Biochemist: What is the target, and where does the binder sit?

Structural biologist: It is ribonuclease HII from a Bacillota bacterium, an enzyme that cleaves RNA in RNA-DNA hybrids. The site spans helices rich in arginine and lysine, a beta strand and a nearby loop. All structures and outcomes here are computed, and none has been tested experimentally.

Biochemist: The target sequence is: MAKWQLEQELMNNGFTLVGGCDEVGRGPLAGPVVAAVTVFKDCRLEGLRDSKRLADKRRRQLSREICAQAVAVGIGVVQNETIDRVNILEATRLAMLSAWRHLHTKAGYLLIDAVDLPSLEGVVPCRSLVRGDQHCASIAAASIIAKVYRDKLMQHYHRLYPMYGFAANKGYPTAEHRAALQEHGPSPIHRRSFNGVETK

The starting binder, a nanobody, is: QVQLVESGGGLVQPGGSLRLSCAASGSFSSVRYVGWYRQAPGEQRESVASMDDDGTIYYADSVKGRFTISRDNAKNTVALQMNSLKPEDTAVYYCHAFLELRGEYRSYWGQGTQVTVSS

Backbone model:
């Protein structure tokens, strides 16, 4: 379980609003990268862990609880075309920045999973943490929000492009997804710069 | 902007029934979740029942089989039918909705309606 230890320490040191930031969707061959920022004034929410280790029903339940208790929740979405234009690392940073900028209420300190955000230097104190979604509850909350959001987008894209299996694979490079790419070629939401997407 | 107004609370004997209703003003079209929370004195607010935008329904274990959530999009209302009420169901019940607007989740709460279950 992710813990509130760092968030509580920051709040005890005068940072009354502490945010967590994480993304989902760096690895898929298709669809956007999605980031979230969750802002908290207290450390009461239980059961938070990295979104990949939660069953879908539990993840969706926690997403509702996060939205009910967080001070603010921001989402940033960066599409495949932008990922192809800049690269996946910069697209992730753009998504995180977008999630931050959407907030009506800003955190006074931002904890970020693994990625540094140079664009926020001088704007808000930030700290990047390797495997932050496993250790920090605020980051785990952001990972849950982003995962639920992106999974819904990919279910929508499955209805538009049903031959790729997006409802199940969420755009990740499964054997079934690769076979569909060989048979049908890339869809409009495929990341053409990623290996294996542009096929003969 | 969405405004939520609850009705239907009151005093009821154990084993009785109440139907809570939540009327929304404004657009419901971008709602991601809608549902009911409750808060008893000295306790944290807890989820009772909710409905996702795809129609998936969730109930707290303590109310399964006794409570039913429903939504009427034509009337912009969400209802909670509460049967076989117990003293531990005594709480203020809040209608809750949240929507995505321009990359932010916006949370809306009603003012709450008191439900009291006592002999």
């Amino acid at each position: 379980m992710a813990k509130w230890q760092l968030e509580q320490e920051l709040m005890n040191n005068g940072f009354t609003l502490v945010g967590g930031c994480d993304e989902v969707g760096r690895g898929p061959l298709a669809g956007p990268v999605v980031a979230a920022v969750t802002v908290f004034k207290d450390c009461r929410l239980e059961g938070l862990r990295d979104s990949k280790r939660l069953a879908d029903k539990r993840r969706r339940q926690l997403s509702r609880e996060i939205c009910a208790q967080a001070v603010a929740v921001g989402i940033g979405v960066v599409q495949n075309e932008t990922i192809d234009r800049v690269n996946i690392l910069e697209a992730t940073r753009l998504a995180m920045l977008s999630a931050w900028r959407h907030l009506h209420t800003k955190a006074g300190y931002l904890l970020i999973d693994a990625v540094d955000l140079p664009s926020l230097e001088g704007v808000v104190p930030c700290r990047s943490l390797v495997r932050g979604d496993q250790h920090c509850a605020s980051i785990a909350a952001a990972s849950i929000i982003a995962k639920v959001y992106r999974d819904k987008l990919m279910q929508h894209y499955h209805r538009l492009y049903p031959m790729y299996g997006f409802a199940a694979n969420k755009g990740y490079p499964t054997a079934e997804h690769r076979a569909a790419l060989q048979e049908h070629g890339p869809s409009p939401i495929h990341r053409r710069s990623f290996n294996g997407v542009e096929t003969k | 902007q969405v405004q939520l107004v609850e009705s239907g609370g009151g005093l009821v004997q154990p084993g009785g029934s109440l139907r809570l209703s939540c009327a929304a003003s404004g657009s419901f079209s971008s709602v991601r979740y809608v549902g009911w929370y409750r808060q008893a004195p000295g306790e944290q607010r807890e989820s009772v029942a909710s409905m996702d935008d795809d129609g998936t329904i969730y109930y707290a274990d303590s109310v399964k089989g006794r409570f039913t959530i429903s939504r009427d999009n034509a009337k912009n209302t969400v209802a909670l039918q509460m049967n076989s009420l117990k003293p531990e169901d005594t709480a203020v019940y809040y209608c809750h909705a949240f929507l995505e607007l321009r990359g932010e989740y916006r949370s809306y709460w009603g003012q709450g309606t008191q439900v009291t279950v006592s002999s």

Numbering runs sequentially along each chain, without an antibody scheme. The first round changes binder Asp52 to His in CDR2, with Phe98 to Asn and Arg106 to Lys in CDR3. What happens?

Structural biologist: A large predicted loss, so the start remains the working design. Asp52 originally pairs with target Arg60, Phe98 rests on target Arg64 and Cys67, and Arg106 lies against target His104. The variant has no reliable placement, though losing both an acid and a greasy ring is a plausible cause.

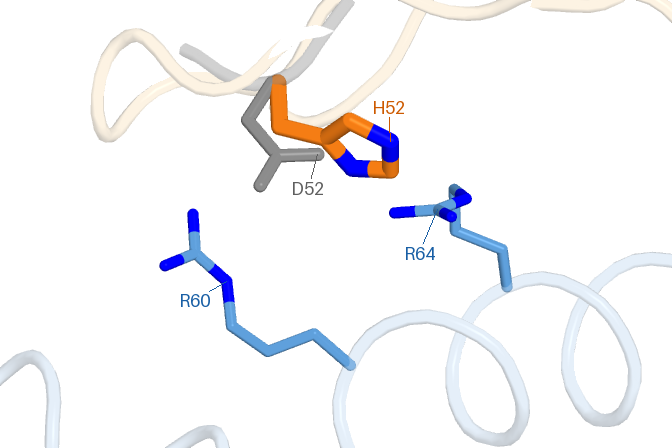
Asp52 to His, laid onto the earlier pose near target Arg60 and Arg64, with the old side chain gray, the new orange and target residues blue. Here and below, any dashes link polar atoms that lie close in one sampled model; a bond that most other predictions lack is treated as absent in the text.

Biochemist: What about Tyr33 to Asp in CDR1 and Tyr58 to Asp in CDR2?

Structural biologist: Predicted affinity rises, and both edits enter the working design. Both tyrosines lean on target Arg64. Asp33 keeps that contact, while Asp58 forms salt bridges with target Arg60 and Arg64. Acids probably suit this positive patch, although the two share the credit.

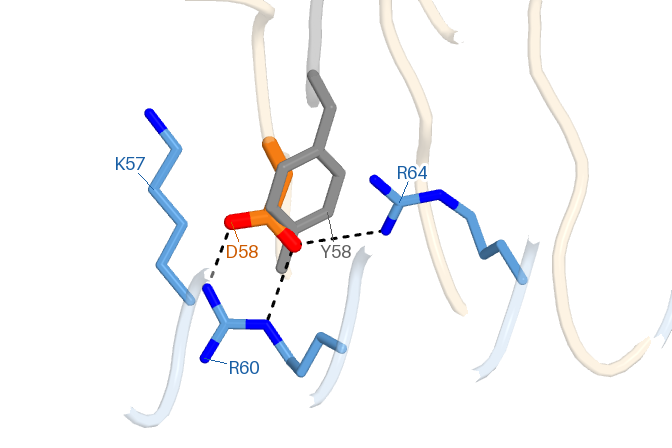
Tyr58 to Asp beside target Lys57, Arg60 and Arg64.

Biochemist: And Thr56 to Ser with Asp58 to Ser, both in CDR2?

Structural biologist: The pair is predicted to be harmless but no improvement, and is not kept. Position 58 gives up its salt bridges, while Ser56 hydrogen-bonds to target Arg60, which threonine only grazes. The new bond may compensate, or those bridges may be dispensable.

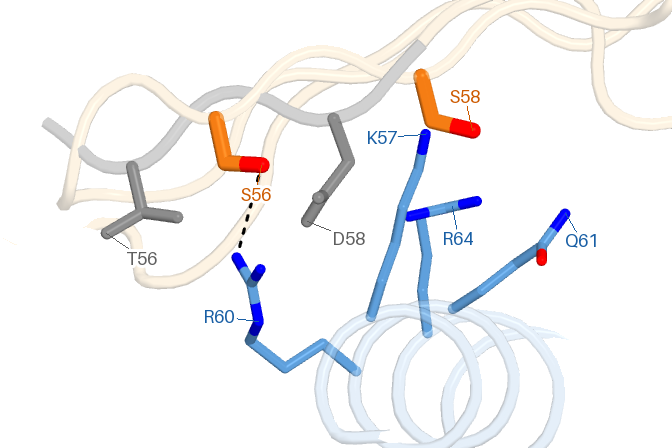
Asp58 to Ser and Thr56 to Ser near target Arg60, Gln61 and Arg64.

Biochemist: How do Asp52 to Ser and, in CDR3, Ser107 to Thr fare?

Structural biologist: That variant is predicted to bind more weakly and is dropped. In the working design, Asp52 now pairs with target Lys152. Serine loses that bridge, and binder Asp54 loses its own to the same lysine. Thr107 gains a hydrogen bond to the backbone of target Cys67, apparently too little to compensate.

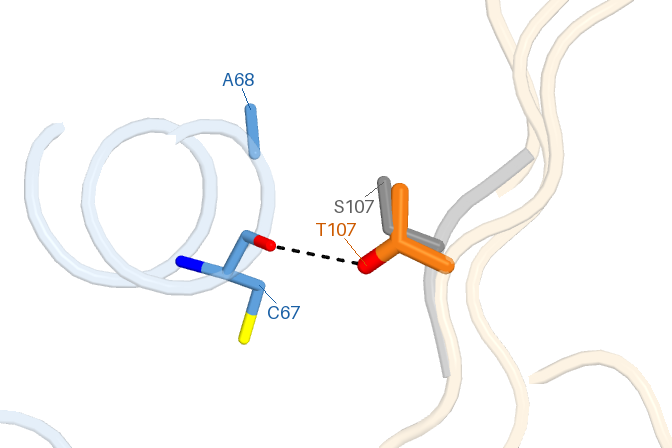
Ser107 to Thr next to target Cys67 and Ala68.

Biochemist: Suppose we take Asp33 to Tyr, with Glu100 to Lys and Ser107 to Arg in CDR3?

Structural biologist: Predicted affinity falls sharply, and the working design stands. Asp33 normally touches target Arg64, and Glu100 hydrogen-bonds to target Tyr149. No dependable pose emerges, but removing two acids and adding two bases plausibly works against so positive a surface.

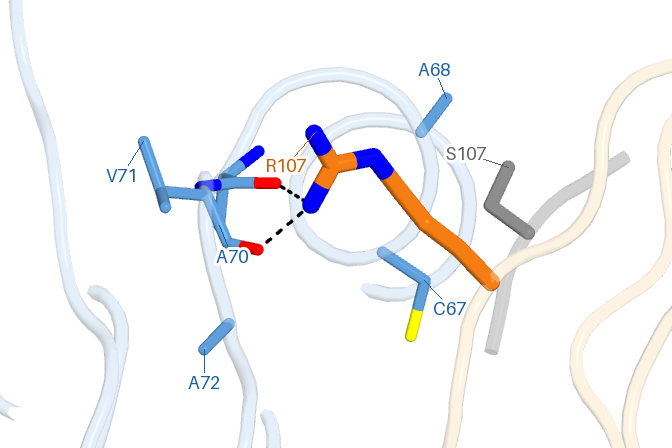
Ser107 to Arg near target Cys67, Ala68 and Ala70.

Biochemist: What of Asp52 to Ser together with Tyr105 to Ser in CDR3?

Structural biologist: This is predicted to be very harmful and is discarded. Tyr105 covers a hydrophobic patch of target Cys67, Val73, Ile145 and Tyr149. The variant cannot be placed with confidence, but serine is probably too small and polar for that patch, and the Asp52 charge is gone too.

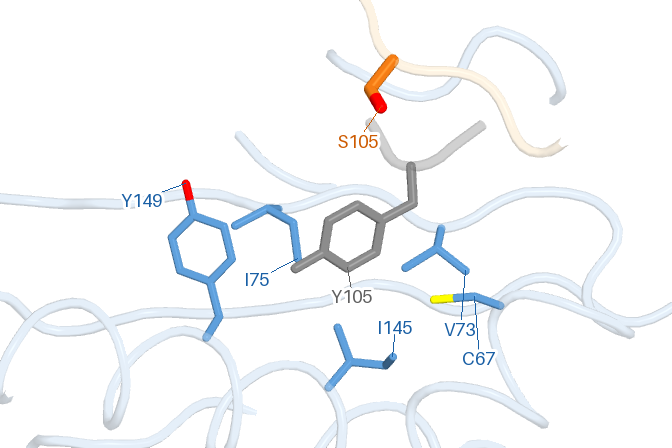
Tyr105 to Ser, laid onto the earlier pose, among target Cys67, Val73, Ile75, Ile145 and Tyr149.

Biochemist: Within CDR3, how about Gly103 to Leu, Glu104 to Gln and Ser107 to His?

Structural biologist: Predicted affinity decreases steeply, so none is kept. Binder Gly103 bonds backbone to backbone with target Ile75, and binder Glu104 hydrogen-bonds to target His104. Leucine might disturb that close approach to the strand, but with three edits and an uncertain pose, this is conjecture.

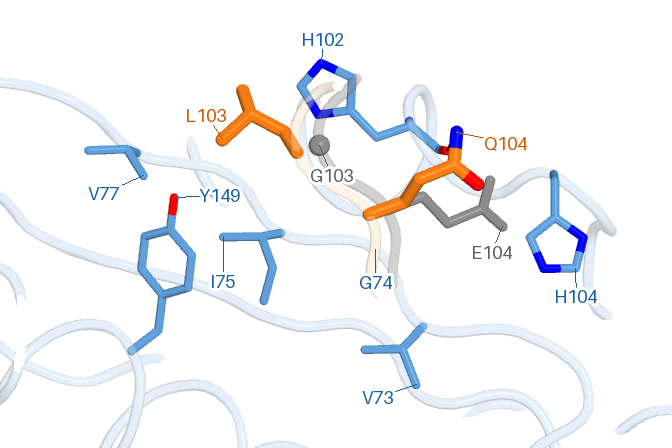
Glu104 to Gln and Gly103 to Leu near target Ile75, His102 and His104.

Biochemist: And Asp33 to Pro with Ser107 to Arg?

Structural biologist: A large predicted loss, also set aside. Pro33 still touches target Arg64, and Arg107 adds hydrogen bonds to the backbone of target Ala68, Gln69 and Ala70. However, binder Asp54 loses target Lys152 and binder Glu100 loses its bond to target Tyr149. Proline may distort CDR1, and the added positive charge may also cost.

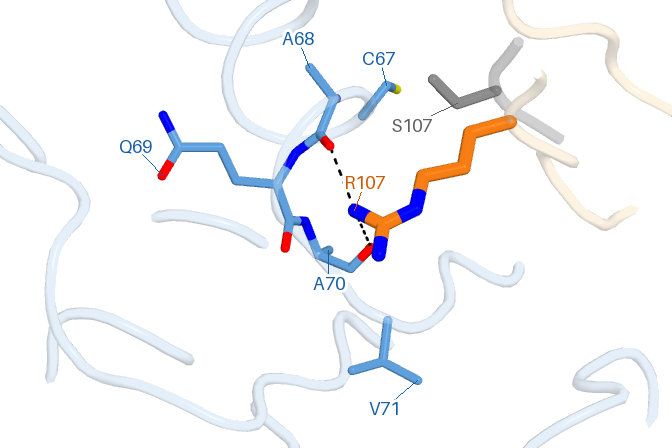
Ser107 to Arg beside target Ala68, Gln69 and Ala70.

Biochemist: What comes of Arg32 to Leu in CDR1 and Tyr59 to Phe in CDR2?

Structural biologist: The variant is predicted to bind far more weakly and is rejected. Arg32 brushes target Tyr149 and Lys152, Leu32 brushes Lys152 and Leu153, and position 59 has no lasting contact either way. The binder shifts, breaking the bridges from its Asp53 and Asp54 to target Lys152. The local contacts don't explain the shift.

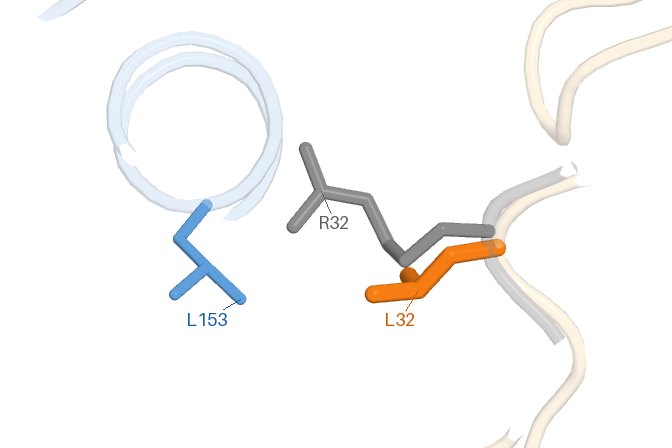
Arg32 to Leu near target Leu153, with the old binder laid onto the new pose.

Biochemist: How about Glu104 to Asp with Ser107 to Thr?

Structural biologist: Predicted affinity falls, so we keep the working design. Binder Glu104 touches target Leu103 and hydrogen-bonds to both the backbone and side chain of target His104. Aspartate keeps the charge but merely rests against that histidine. Thr107 again bonds to the backbone of target Cys67, seemingly without making up the difference.

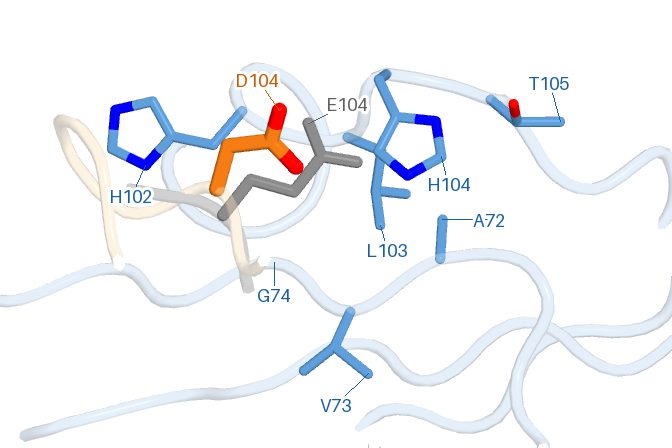
Glu104 to Asp near target His102, Leu103 and His104.

Biochemist: And Asp33 to Trp with Ser50 to Glu in CDR2?

Structural biologist: They are predicted to be strongly harmful and go no further. Both positions still touch target Arg64, but the hydrogen bond from Ser50 disappears. Two larger side chains may crowd that arginine, even though one is acidic.

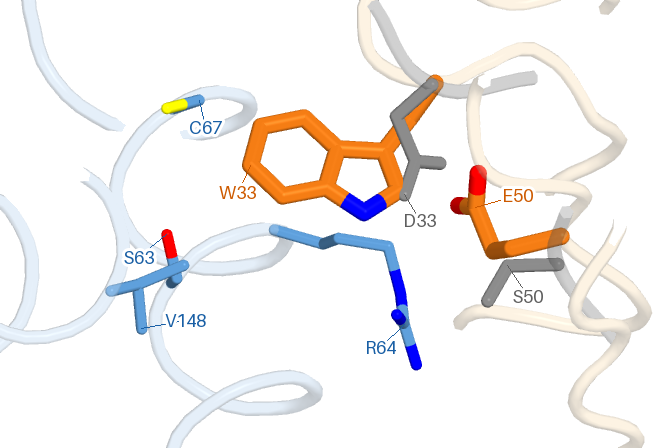
Asp33 to Trp and Ser50 to Glu near target Ser63, Arg64 and Cys67.

Biochemist: What about Phe98 to Leu and Tyr105 to Leu in CDR3?

Structural biologist: A predicted gain, and both join the working design. Leu98 keeps the ring's contact with target Cys67. Leu105 retains target Cys67, Val73 and the backbone bond to Val73, while trading Ile145 and Tyr149 for Ile75. Binder Asp54 also gains a bridge to target Arg159. Leucine may fit this greasy patch more snugly, though neither edit is isolated.

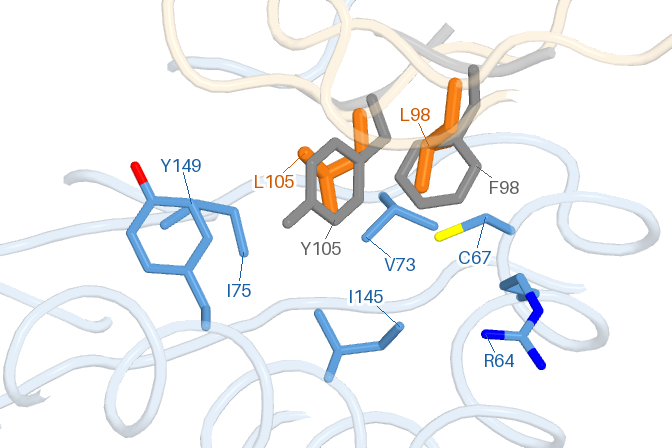
Tyr105 to Leu and Phe98 to Leu near target Cys67, Val73 and Ile75.

Biochemist: How do Arg32 to Met and Glu104 to Ile do?

Structural biologist: Predicted affinity drops a long way, and neither stays. Met32 keeps target Tyr149 but loses Lys152. Ile104 touches only target His102, and its hydrocarbon side chain cannot replace glutamate's hydrogen bonds to target His104, a likely part of the loss.

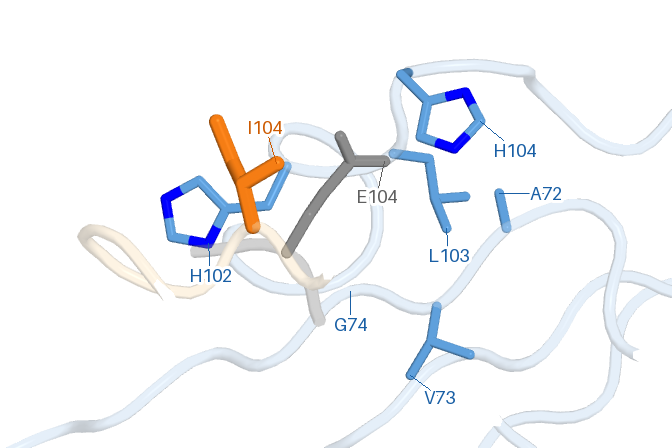
Glu104 to Ile near target His102, Leu103 and His104.

Biochemist: Then Ser50 to Asp, Asp58 to Gly and Arg106 to Phe?

Structural biologist: Together they are predicted to be harmful and are left out. Asp50 takes over the bridges to target Arg60 and Arg64 as Gly58 loses contact, and Phe106 only skims target His104, where arginine packs against it. Since serine is tolerated at 58, the cost may lie in glycine's flexibility or in either other edit.

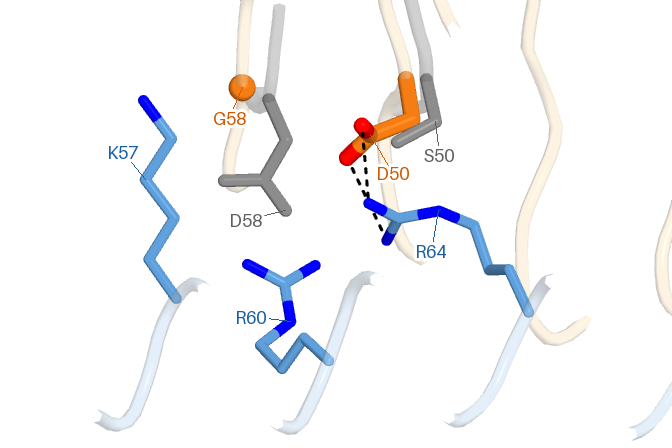
Ser50 to Asp and Asp58 to Gly near target Lys57, Arg60 and Arg64.

Biochemist: What about Ser30 to Gly and Arg32 to Tyr in CDR1, plus Thr56 to Ile?

Structural biologist: This variant is predicted to bind more tightly and becomes the working design. Tyr32 lies against target Tyr149 and Lys152 as arginine does, but without a positive charge beside the lysine. Leucine and methionine also remove that charge, so the ring may matter. Ile56 packs against target Arg60, which threonine hardly reaches, and position 30 makes no stable contact before or after. The credit is shared.

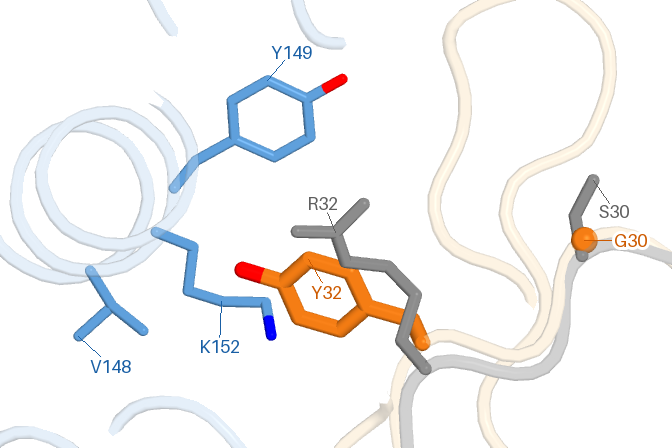
Arg32 to Tyr and Ser30 to Gly near target Val148, Tyr149 and Lys152.

Biochemist: And Asp33 to Trp with Glu104 to Trp?

Structural biologist: A large predicted loss, so the working design holds. Trp33 touches target Arg60 and Arg64 but forfeits the salt bridge Asp33 now makes with Arg64. Trp104 leans on target His104 without glutamate's hydrogen bonds. Bulk seems a poor substitute for those polar contacts.

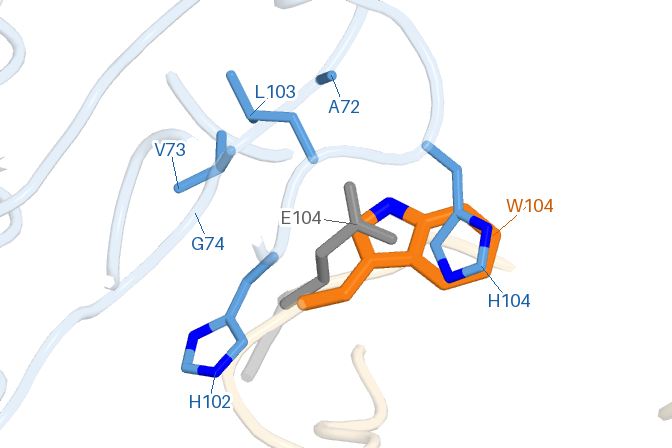
Glu104 to Trp near target His102, Leu103 and His104.

Biochemist: What of Arg102 to Gln and Glu104 to Asn in CDR3?

Structural biologist: Predicted affinity is essentially unchanged, and the pair is not adopted. Binder position 102 scarcely meets target His102 either way. Asn104 hydrogen-bonds to the backbone of target His102 and His104 and still touches target Leu103. Alongside the aspartate result, this suggests that hydrogen bonding matters more here than charge.

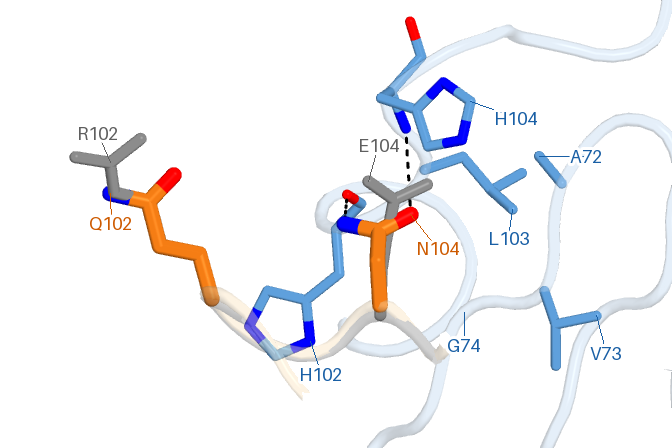
Glu104 to Asn and Arg102 to Gln near target His102, Leu103 and His104.

Biochemist: Which design is best overall?

Structural biologist: The one carrying Ser30 to Gly, Arg32 to Tyr, Tyr33 to Asp, Thr56 to Ile, Tyr58 to Asp, Phe98 to Leu and Tyr105 to Leu. It is predicted to bind far more tightly than the start, with a confidently modelled interface.

Its sequence is: QVQLVESGGGLVQPGGSLRLSCAASGSFSGVYDVGWYRQAPGEQRESVASMDDDGIIDYADSVKGRFTISRDNAKNTVALQMNSLKPEDTAVYYCHALLELRGELRSYWGQGTQVTVSS

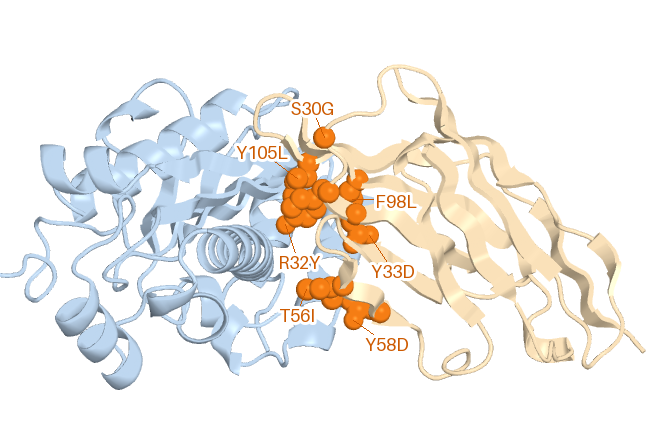
The final complex, target pale blue and binder pale orange, with side chains that differ from the start as orange spheres.

Biochemist: So what does this target want from a binder?

Structural biologist: The predictions favor acids facing its basic helices: binder Asp33 and Asp58 at target Arg60 and Arg64, Asp52 through Asp54 at target Lys152, and Asp61 at target Lys57. Position 58 also accepts serine when 56 is serine. They favor a small Ser50, with Ile56 against target Arg60, and Tyr32 and Glu100 against target Tyr149.

In CDR3, they favor leucines at 98 and 105 around target Cys67, backbone bonds from Gly103 and Leu105 to the target strand, and a side chain at 104 that hydrogen-bonds to the target's His104 loop.

Because the edits come in groups, the cautions are tentative. The predictions argue against added positive charge, tryptophan or proline at 33, leucine or methionine at 32, losing the acid at 52, small polar residues at 98 or 105, greasy ones at 104, and anything larger than serine at 107.